The surface this nanobody covers combines exposed leucines and a tryptophan with neighboring loops and a helix rich in charged side chains. It belongs to a signal recognition particle subunit of the SRP19/SEC65 family from Methanobrevibacter sp.

Target sequence: MITIWPQYLNKNLTLKEGRKIAKEDAVKDPTLSDVERAVKRLGLKHSVQKEVSYPGKWYEKSGRILVEWEGTKLELIREVSSEIKQMRN

Starting nanobody: QVQLQESGGGLVQAGGSLRLSCAASGSDFFILYMGWYRQAPGKQREFVAISLGSMIQYAGSVKGRFTISRDNAKNTVYLQMNSLEPEDTAVYYCNVRRFSRDYWGQGTQVTVSA

Backbone model:
């Protein structure tokens, strides 16, 4: 299972703040719901953890998604981000 | 960048079988979305089968006769075509989707004679 935090694909965060992909590949202020829906649309088995905070942001309970994935973590983040872009289009 | 190499087409009599293969190559090793489409002369390209994560879907016209499978270690998708009919005659195209971009092979001709 691979952990996906909404912060990983957030265009408005710096790399130090948790973004893991280039800004041009990222999306503005993705929610946990956005990530979950994207993972569902990609046909991926997953589970949702709503009551957890991103490391270093203990006062923000953004939640995270645990995803079954055979590729690299970076590839998954990019696939999820690309899917959210299509959802918002 | 994804490059696709299709193979396995040919001429077969009605009731026969063929197995198509499509190998994906490029800078990446894992592709989530792999599928098959076909185009008969004078018609639009139509969906045949898709493998997306754990999901497999078929066009109604081929369900029960065609089987899609994949080998993720080789980034290769297969289409086993059984009980072929003349109406299955078409150019068959491999399709992959990566980061919301579609990539297509050059196509392989399948001809089913009566």
């Amino acid at each position: 299972m691979i952990t996906i935090w909404p912060q990983y694909l957030n265009k408005n965060l710096t790399l130090k703040e948790g973004r893991k992909i280039a800004k041009e590949d990222a999306v503005k202020d993705p929610t946990l719901s956005d990530v979950e829906r994207a993972v569902k649309r990609l046909g991926l088995k997953h589970s949702v953890q709503k009551e957890v905070s991103y490391p270093g942001k203990w006062y923000e309970k953004s939640g995270r998604i645990l995803v079954e994935w055979e590729g690299t973590k970076l590839e998954l983040i990019r696939e999820v981000s690309s899917e959210i872009k299509q959802m918002r289009n | 960048q994804v490059q696709l190499q299709e193979s396995g087409g040919g001429l077969v009599q009605a009731g026969g079988s063929l197995r198509l293969s499509c190998a994906a190559s490029g800078s990446d090793f894992f592709i989530l979305y792999m599928g098959w489409y076909r185009q008969a002369p004078g018609k639009q390209r139509e969906f045949v089968a898709i493998s997306l994560g754990s999901m497999i879907q078929y066009a109604g016209s081929v369900k029960g006769r065609f089987t899609i499978s994949r080998d993720n270690a080789k980034n290769t998708v297969y289409l086993q075509m059984n009980s072929l009919e003349p109406e299955d005659t078409a150019v068959y195209y491999c399709n992959v989707r990566r980061f919301s971009r579609d990539y297509w092979g050059q196509g392989t001709q399948v001809t089913v004679s009566a």

Every structure and binding outcome here is predicted, with nothing measured. Numbering is sequential along each chain, not by an antibody scheme.

At the start, the binder's CDR1 loop lies against target L42, L44 and W69 through G71, CDR2 touches L42, and CDR3 follows the helix from E75 to Q86. Each variant mutates the incumbent, the best binder so far.

Problem: What does G53K+S100G do?

Solution: Predicted affinity is lower, and no reliable pose emerges. Binder G53 grazes target G43, while binder S100 hydrogen-bonds to the target's S82 backbone and rests against Q86. Lysine may crowd CDR2, or glycine may loosen CDR3.

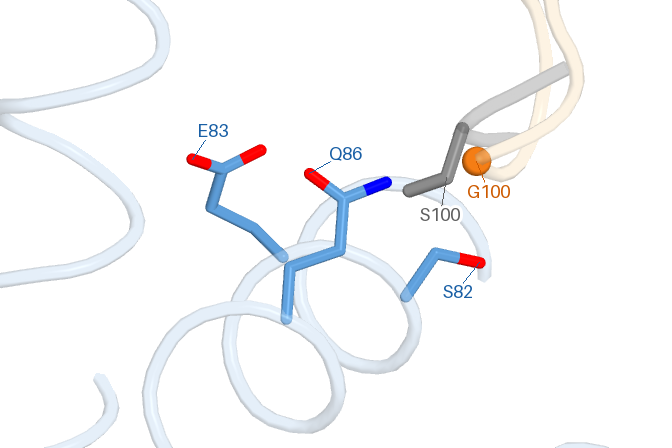
S100G, with the old side chain in gray, the new in orange, and target S82, E83 and Q86 in blue. Each close-up shows one of several predicted models, with close polar atoms joined by dashes; the text goes by what most predictions agree on, which may be fewer bonds.

Problem: How does F30L+F99L fare?

Solution: The calculation disfavors it and cannot place it confidently. Binder F30 normally lies against target W69, E70 and G71, and binder F99 against target R78 and E79. Leucine is hydrophobic too, but one or both sites may need a ring's broad face.

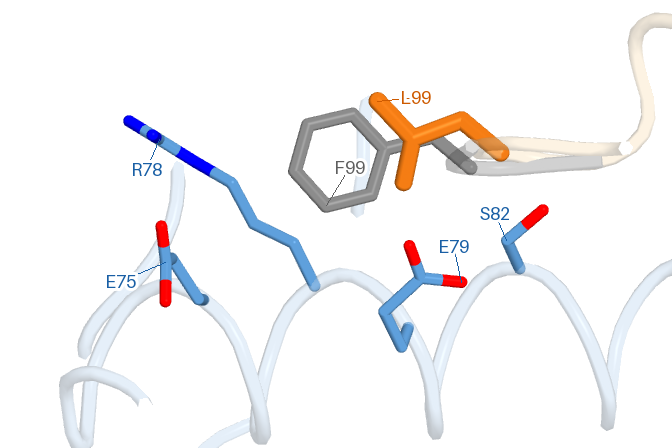
F99L beside target E75, R78, E79 and S82.

Problem: What about G53S+S100L?

Solution: Predicted affinity is far lower, with the pose uncertain. Leucine cannot supply serine's hydroxyl near target S82, and serine restricts the CDR2 backbone more than glycine does. Either could be responsible.

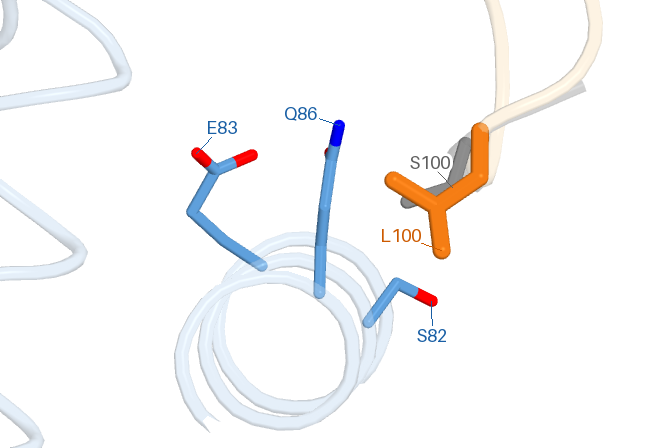
S100L near target S82, E83 and Q86.

Problem: What follows from S54M+F99H?

Solution: The variant is strongly disfavored by the calculation and has no dependable pose. Binder S54 only brushes target G43, so it has little contact to lose. Histidine's smaller, polar ring may fit target R78 and E79 poorly, though methionine could also interfere.

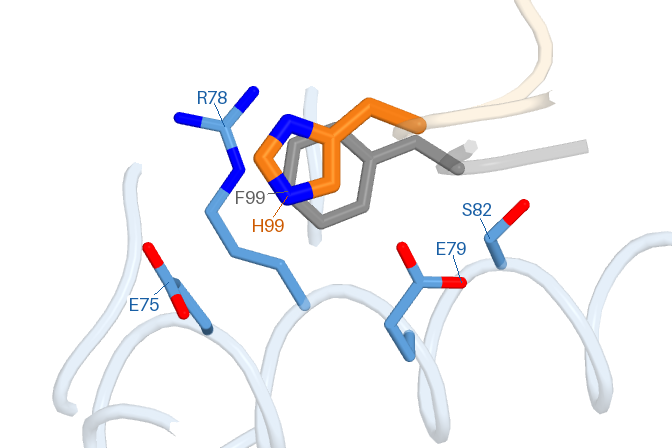
F99H alongside target E75, R78, E79 and S82.

Problem: What does F99Y do alone?

Solution: Predicted affinity is essentially unchanged, and the incumbent stays. Tyrosine preserves the packing against target R78 and E79 and the backbone hydrogen bond to E79. Its hydroxyl gains no evident partner.

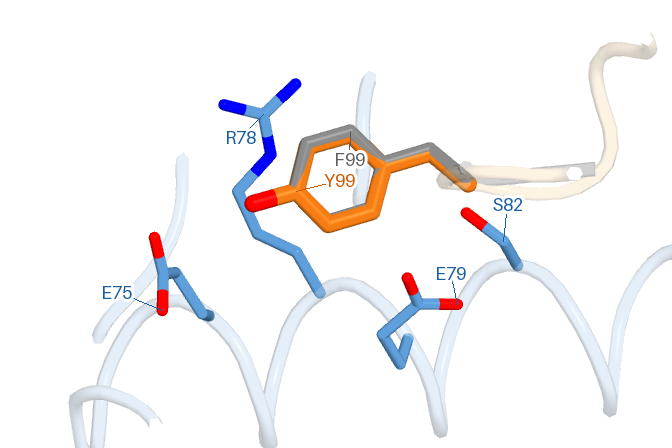
F99Y with target E75, R78, E79 and S82.

Problem: How does R98Y+F99Y compare?

Solution: Predicted affinity is much lower, and the placement is unresolved. Because F99Y alone is neutral, the loss points to R98Y. Binder R98 forms a salt bridge with target E75, which uncharged tyrosine cannot replace.

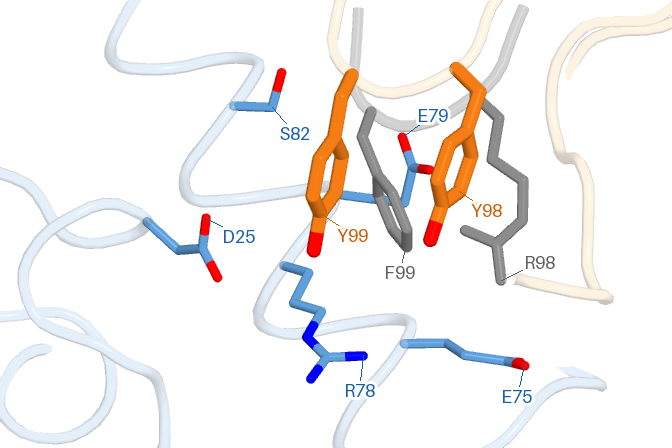
R98Y+F99Y near target E75, R78 and E79.

Problem: What happens with R98K+F99W?

Solution: The calculation strongly disfavors the pair and finds no trustworthy pose. Lysine keeps the charge but may lack arginine's reach toward target E75. Alternatively, tryptophan may be too bulky beside target R78 and E79.

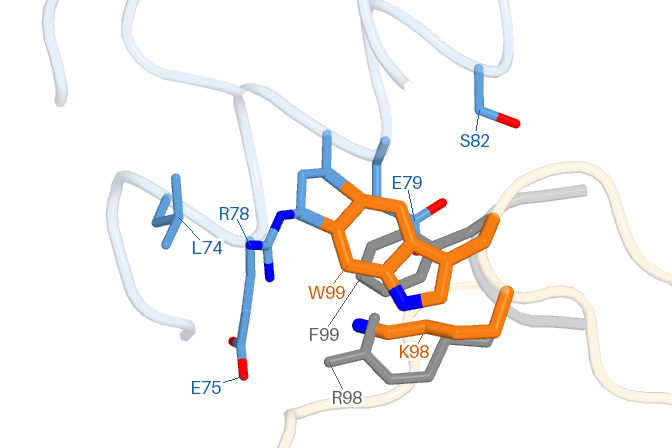
R98K+F99W beside target L74, E75, R78 and E79.

Problem: What does S54N bring?

Solution: Predicted affinity is higher, making this the incumbent. Where serine only skims target G43, asparagine makes both a backbone-to-backbone hydrogen bond and a side-chain bond to the G43 backbone, and leans on target K45. Binder M55 also settles against G43. The longer amide side chain appears to help seat CDR2 on this loop.

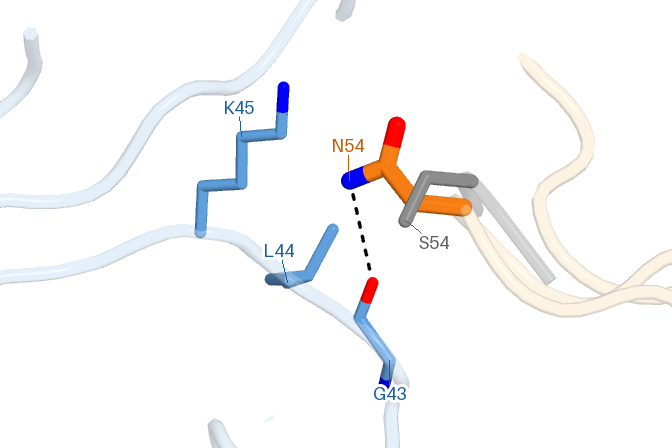
S54N with target G43, L44 and K45.

Problem: How does L32V+F99Y turn out?

Solution: It is favored by the calculation, and both mutations carry forward. The shorter valine keeps target W69 but gives up L42 and L44. Tyrosine retains target R78 and E79 while losing a contact with E75, and binder N54 shifts its side-chain bond from the target's G43 backbone to that of K45. These contacts do not clearly explain the gain.

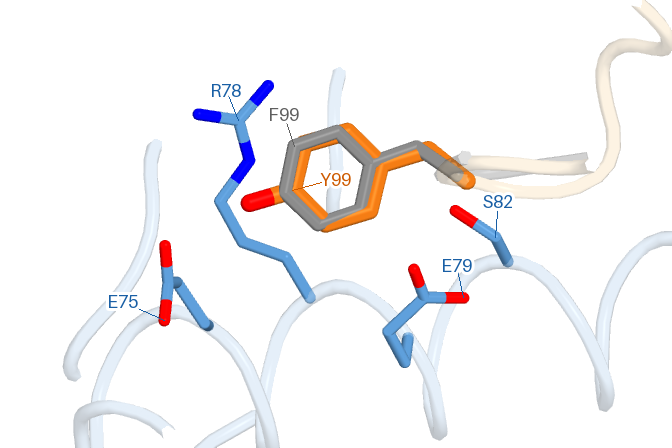
F99Y next to target E75, R78, E79 and S82.

Problem: What is the effect of R98D+Y99L?

Solution: Far lower affinity is predicted, without a credible pose. Aspartate replaces the salt bridge with a negative charge that probably repels target E75. Leucine also removes the ring lying against target R78 and E79.

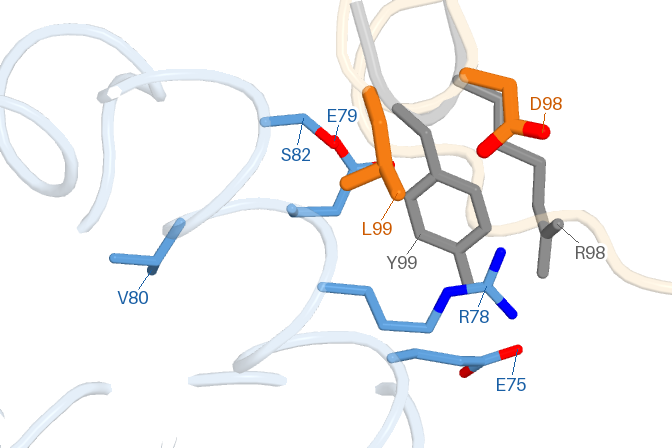
R98D+Y99L laid onto the incumbent's pose, near target E75, R78 and E79.

Problem: Where does F30Y lead?

Solution: Predicted affinity holds level, so the binder keeps F30. Tyrosine covers the same target residues, W69, E70 and G71. A backbone hydrogen bond to target E75 appears, with no clear benefit.

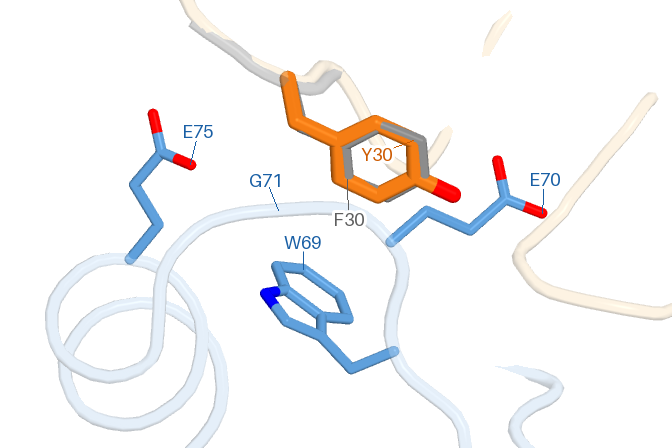
F30Y beside target W69, E70, G71 and E75.

Problem: What comes of G53N+Y99D?

Solution: The calculation heavily disfavors it, leaving its pose in doubt. Aspartate removes the aromatic packing and brings negative charge toward target E79. Binder G53 sits just off target L42, G43 and L44, where asparagine may also fit badly.

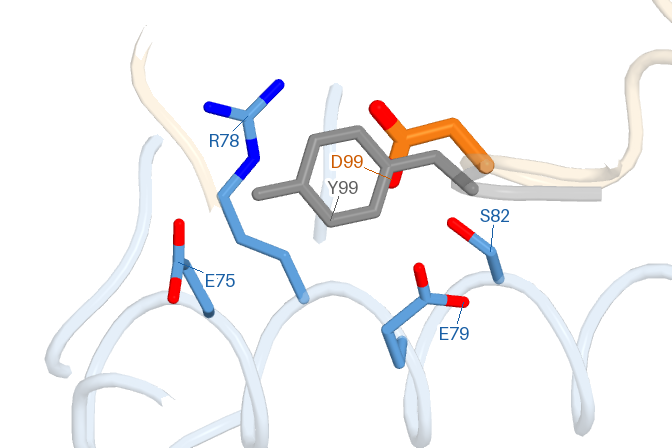
Y99D laid onto the incumbent's pose, with target E75, R78, E79 and S82.

Problem: How does F30R perform?

Solution: Predicted affinity is sharply lower, and no convincing arrangement is found. Although target E70 and E75 are nearby, positive charge apparently cannot substitute for a ring against target W69.

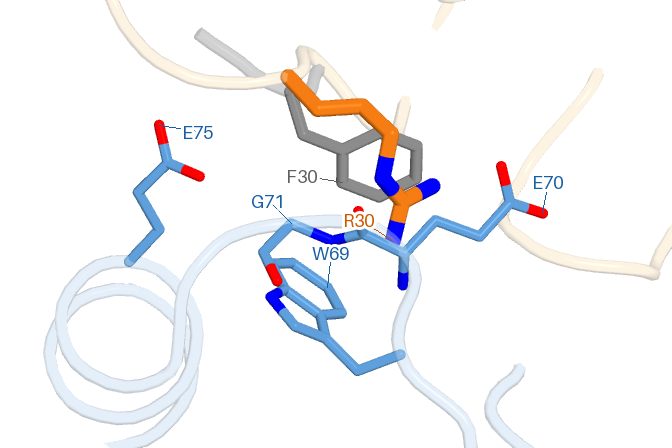
F30R laid onto the incumbent's pose, by target W69, E70, G71 and E75.

Problem: What does V32I+N54I change?

Solution: The calculation favors this variant, which becomes the incumbent. Binder I32 reaches target L44 as well as W69. Binder I54 gives up the side-chain hydrogen bond but keeps the backbone bond to target G43, and nestles against G43 and K45. Framework N72 also gains packing with target E70. Closer packing plausibly outweighs the lost bond, though neither mutation is tested alone.

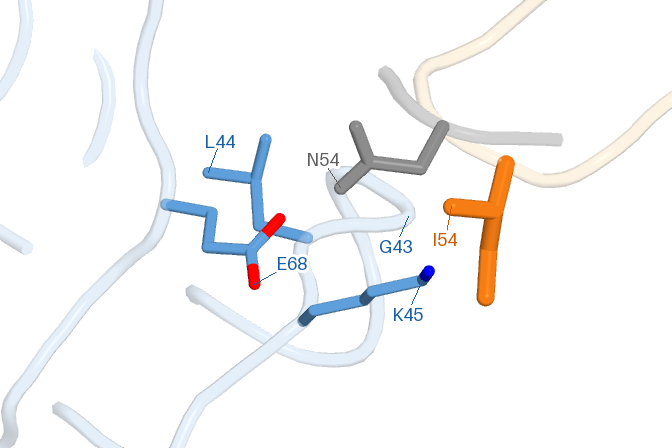
N54I with target G43, L44, K45 and E68.

Problem: What results from L52A+I54S?

Solution: Predicted affinity is much lower, with no well-defined pose. Binder L52 contacts target L42, and binder I54 covers target G43 and K45. Shortening both probably strips away much of CDR2's packing.

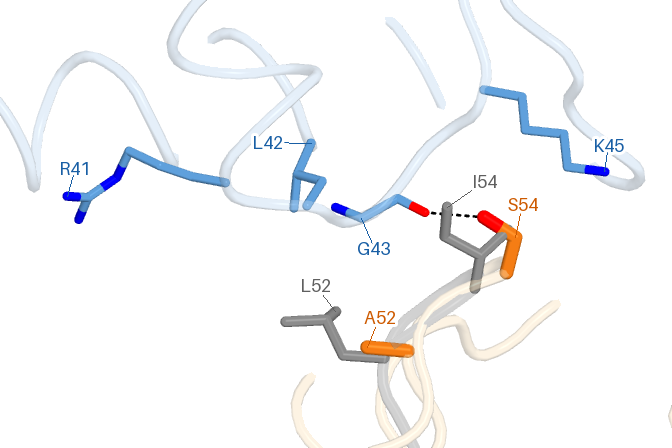
L52A+I54S near target R41, L42, G43 and K45.

Problem: How does I32V+R98Q fare?

Solution: It is strongly disfavored by the calculation. Valine loses target L44, while glutamine forfeits the salt bridge to target E75 and merely grazes E79. Binder F30 and I54 also lose contacts, although binder F29 gains one with target E75. Since an earlier incumbent carries V32, the missing salt bridge is the likelier cause.

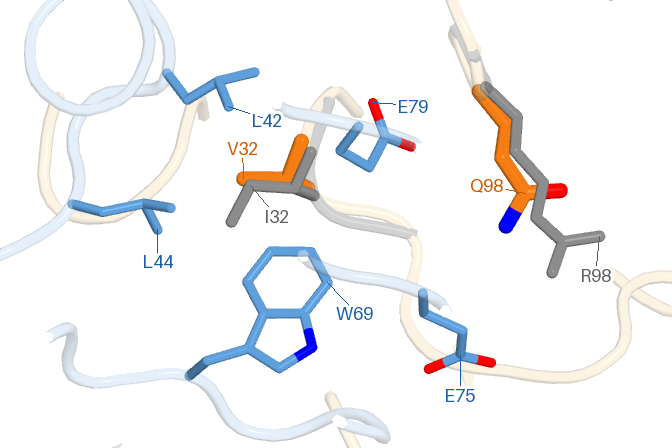
I32V+R98Q among target L42, L44, W69, E75 and E79.

The best design overall is L32I+S54I+F99Y, with a confidently modelled interface and far higher predicted affinity than the start.

Final nanobody: QVQLQESGGGLVQAGGSLRLSCAASGSDFFIIYMGWYRQAPGKQREFVAISLGIMIQYAGSVKGRFTISRDNAKNTVYLQMNSLEPEDTAVYYCNVRRYSRDYWGQGTQVTVSA

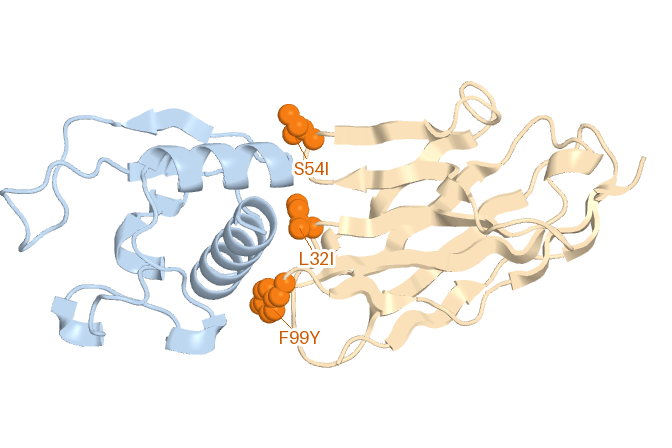
The whole final complex, with the target pale blue, the binder pale orange and side chains that differ from the start as orange spheres.

Around the target's hydrophobic patch, the predictions favor a binder with phenylalanine or tyrosine at 30 against W69, and a branched hydrophobic residue at 32. In CDR2, they favor leucine at 52 against target L42, and isoleucine or asparagine at 54, with the backbone hydrogen-bonded to target G43. The best combination has isoleucine at both 32 and 54.

Along the helix, they favor binder R98 paired with target E75, phenylalanine or tyrosine at 99 against target R78 and E79, and serine at 100 near target S82. They argue against arginine at 30, replacing R98, or facing the helix's glutamates with acidic side chains. Keeping binder L52, G53 and S100 is also prudent, though that evidence comes only from paired mutations.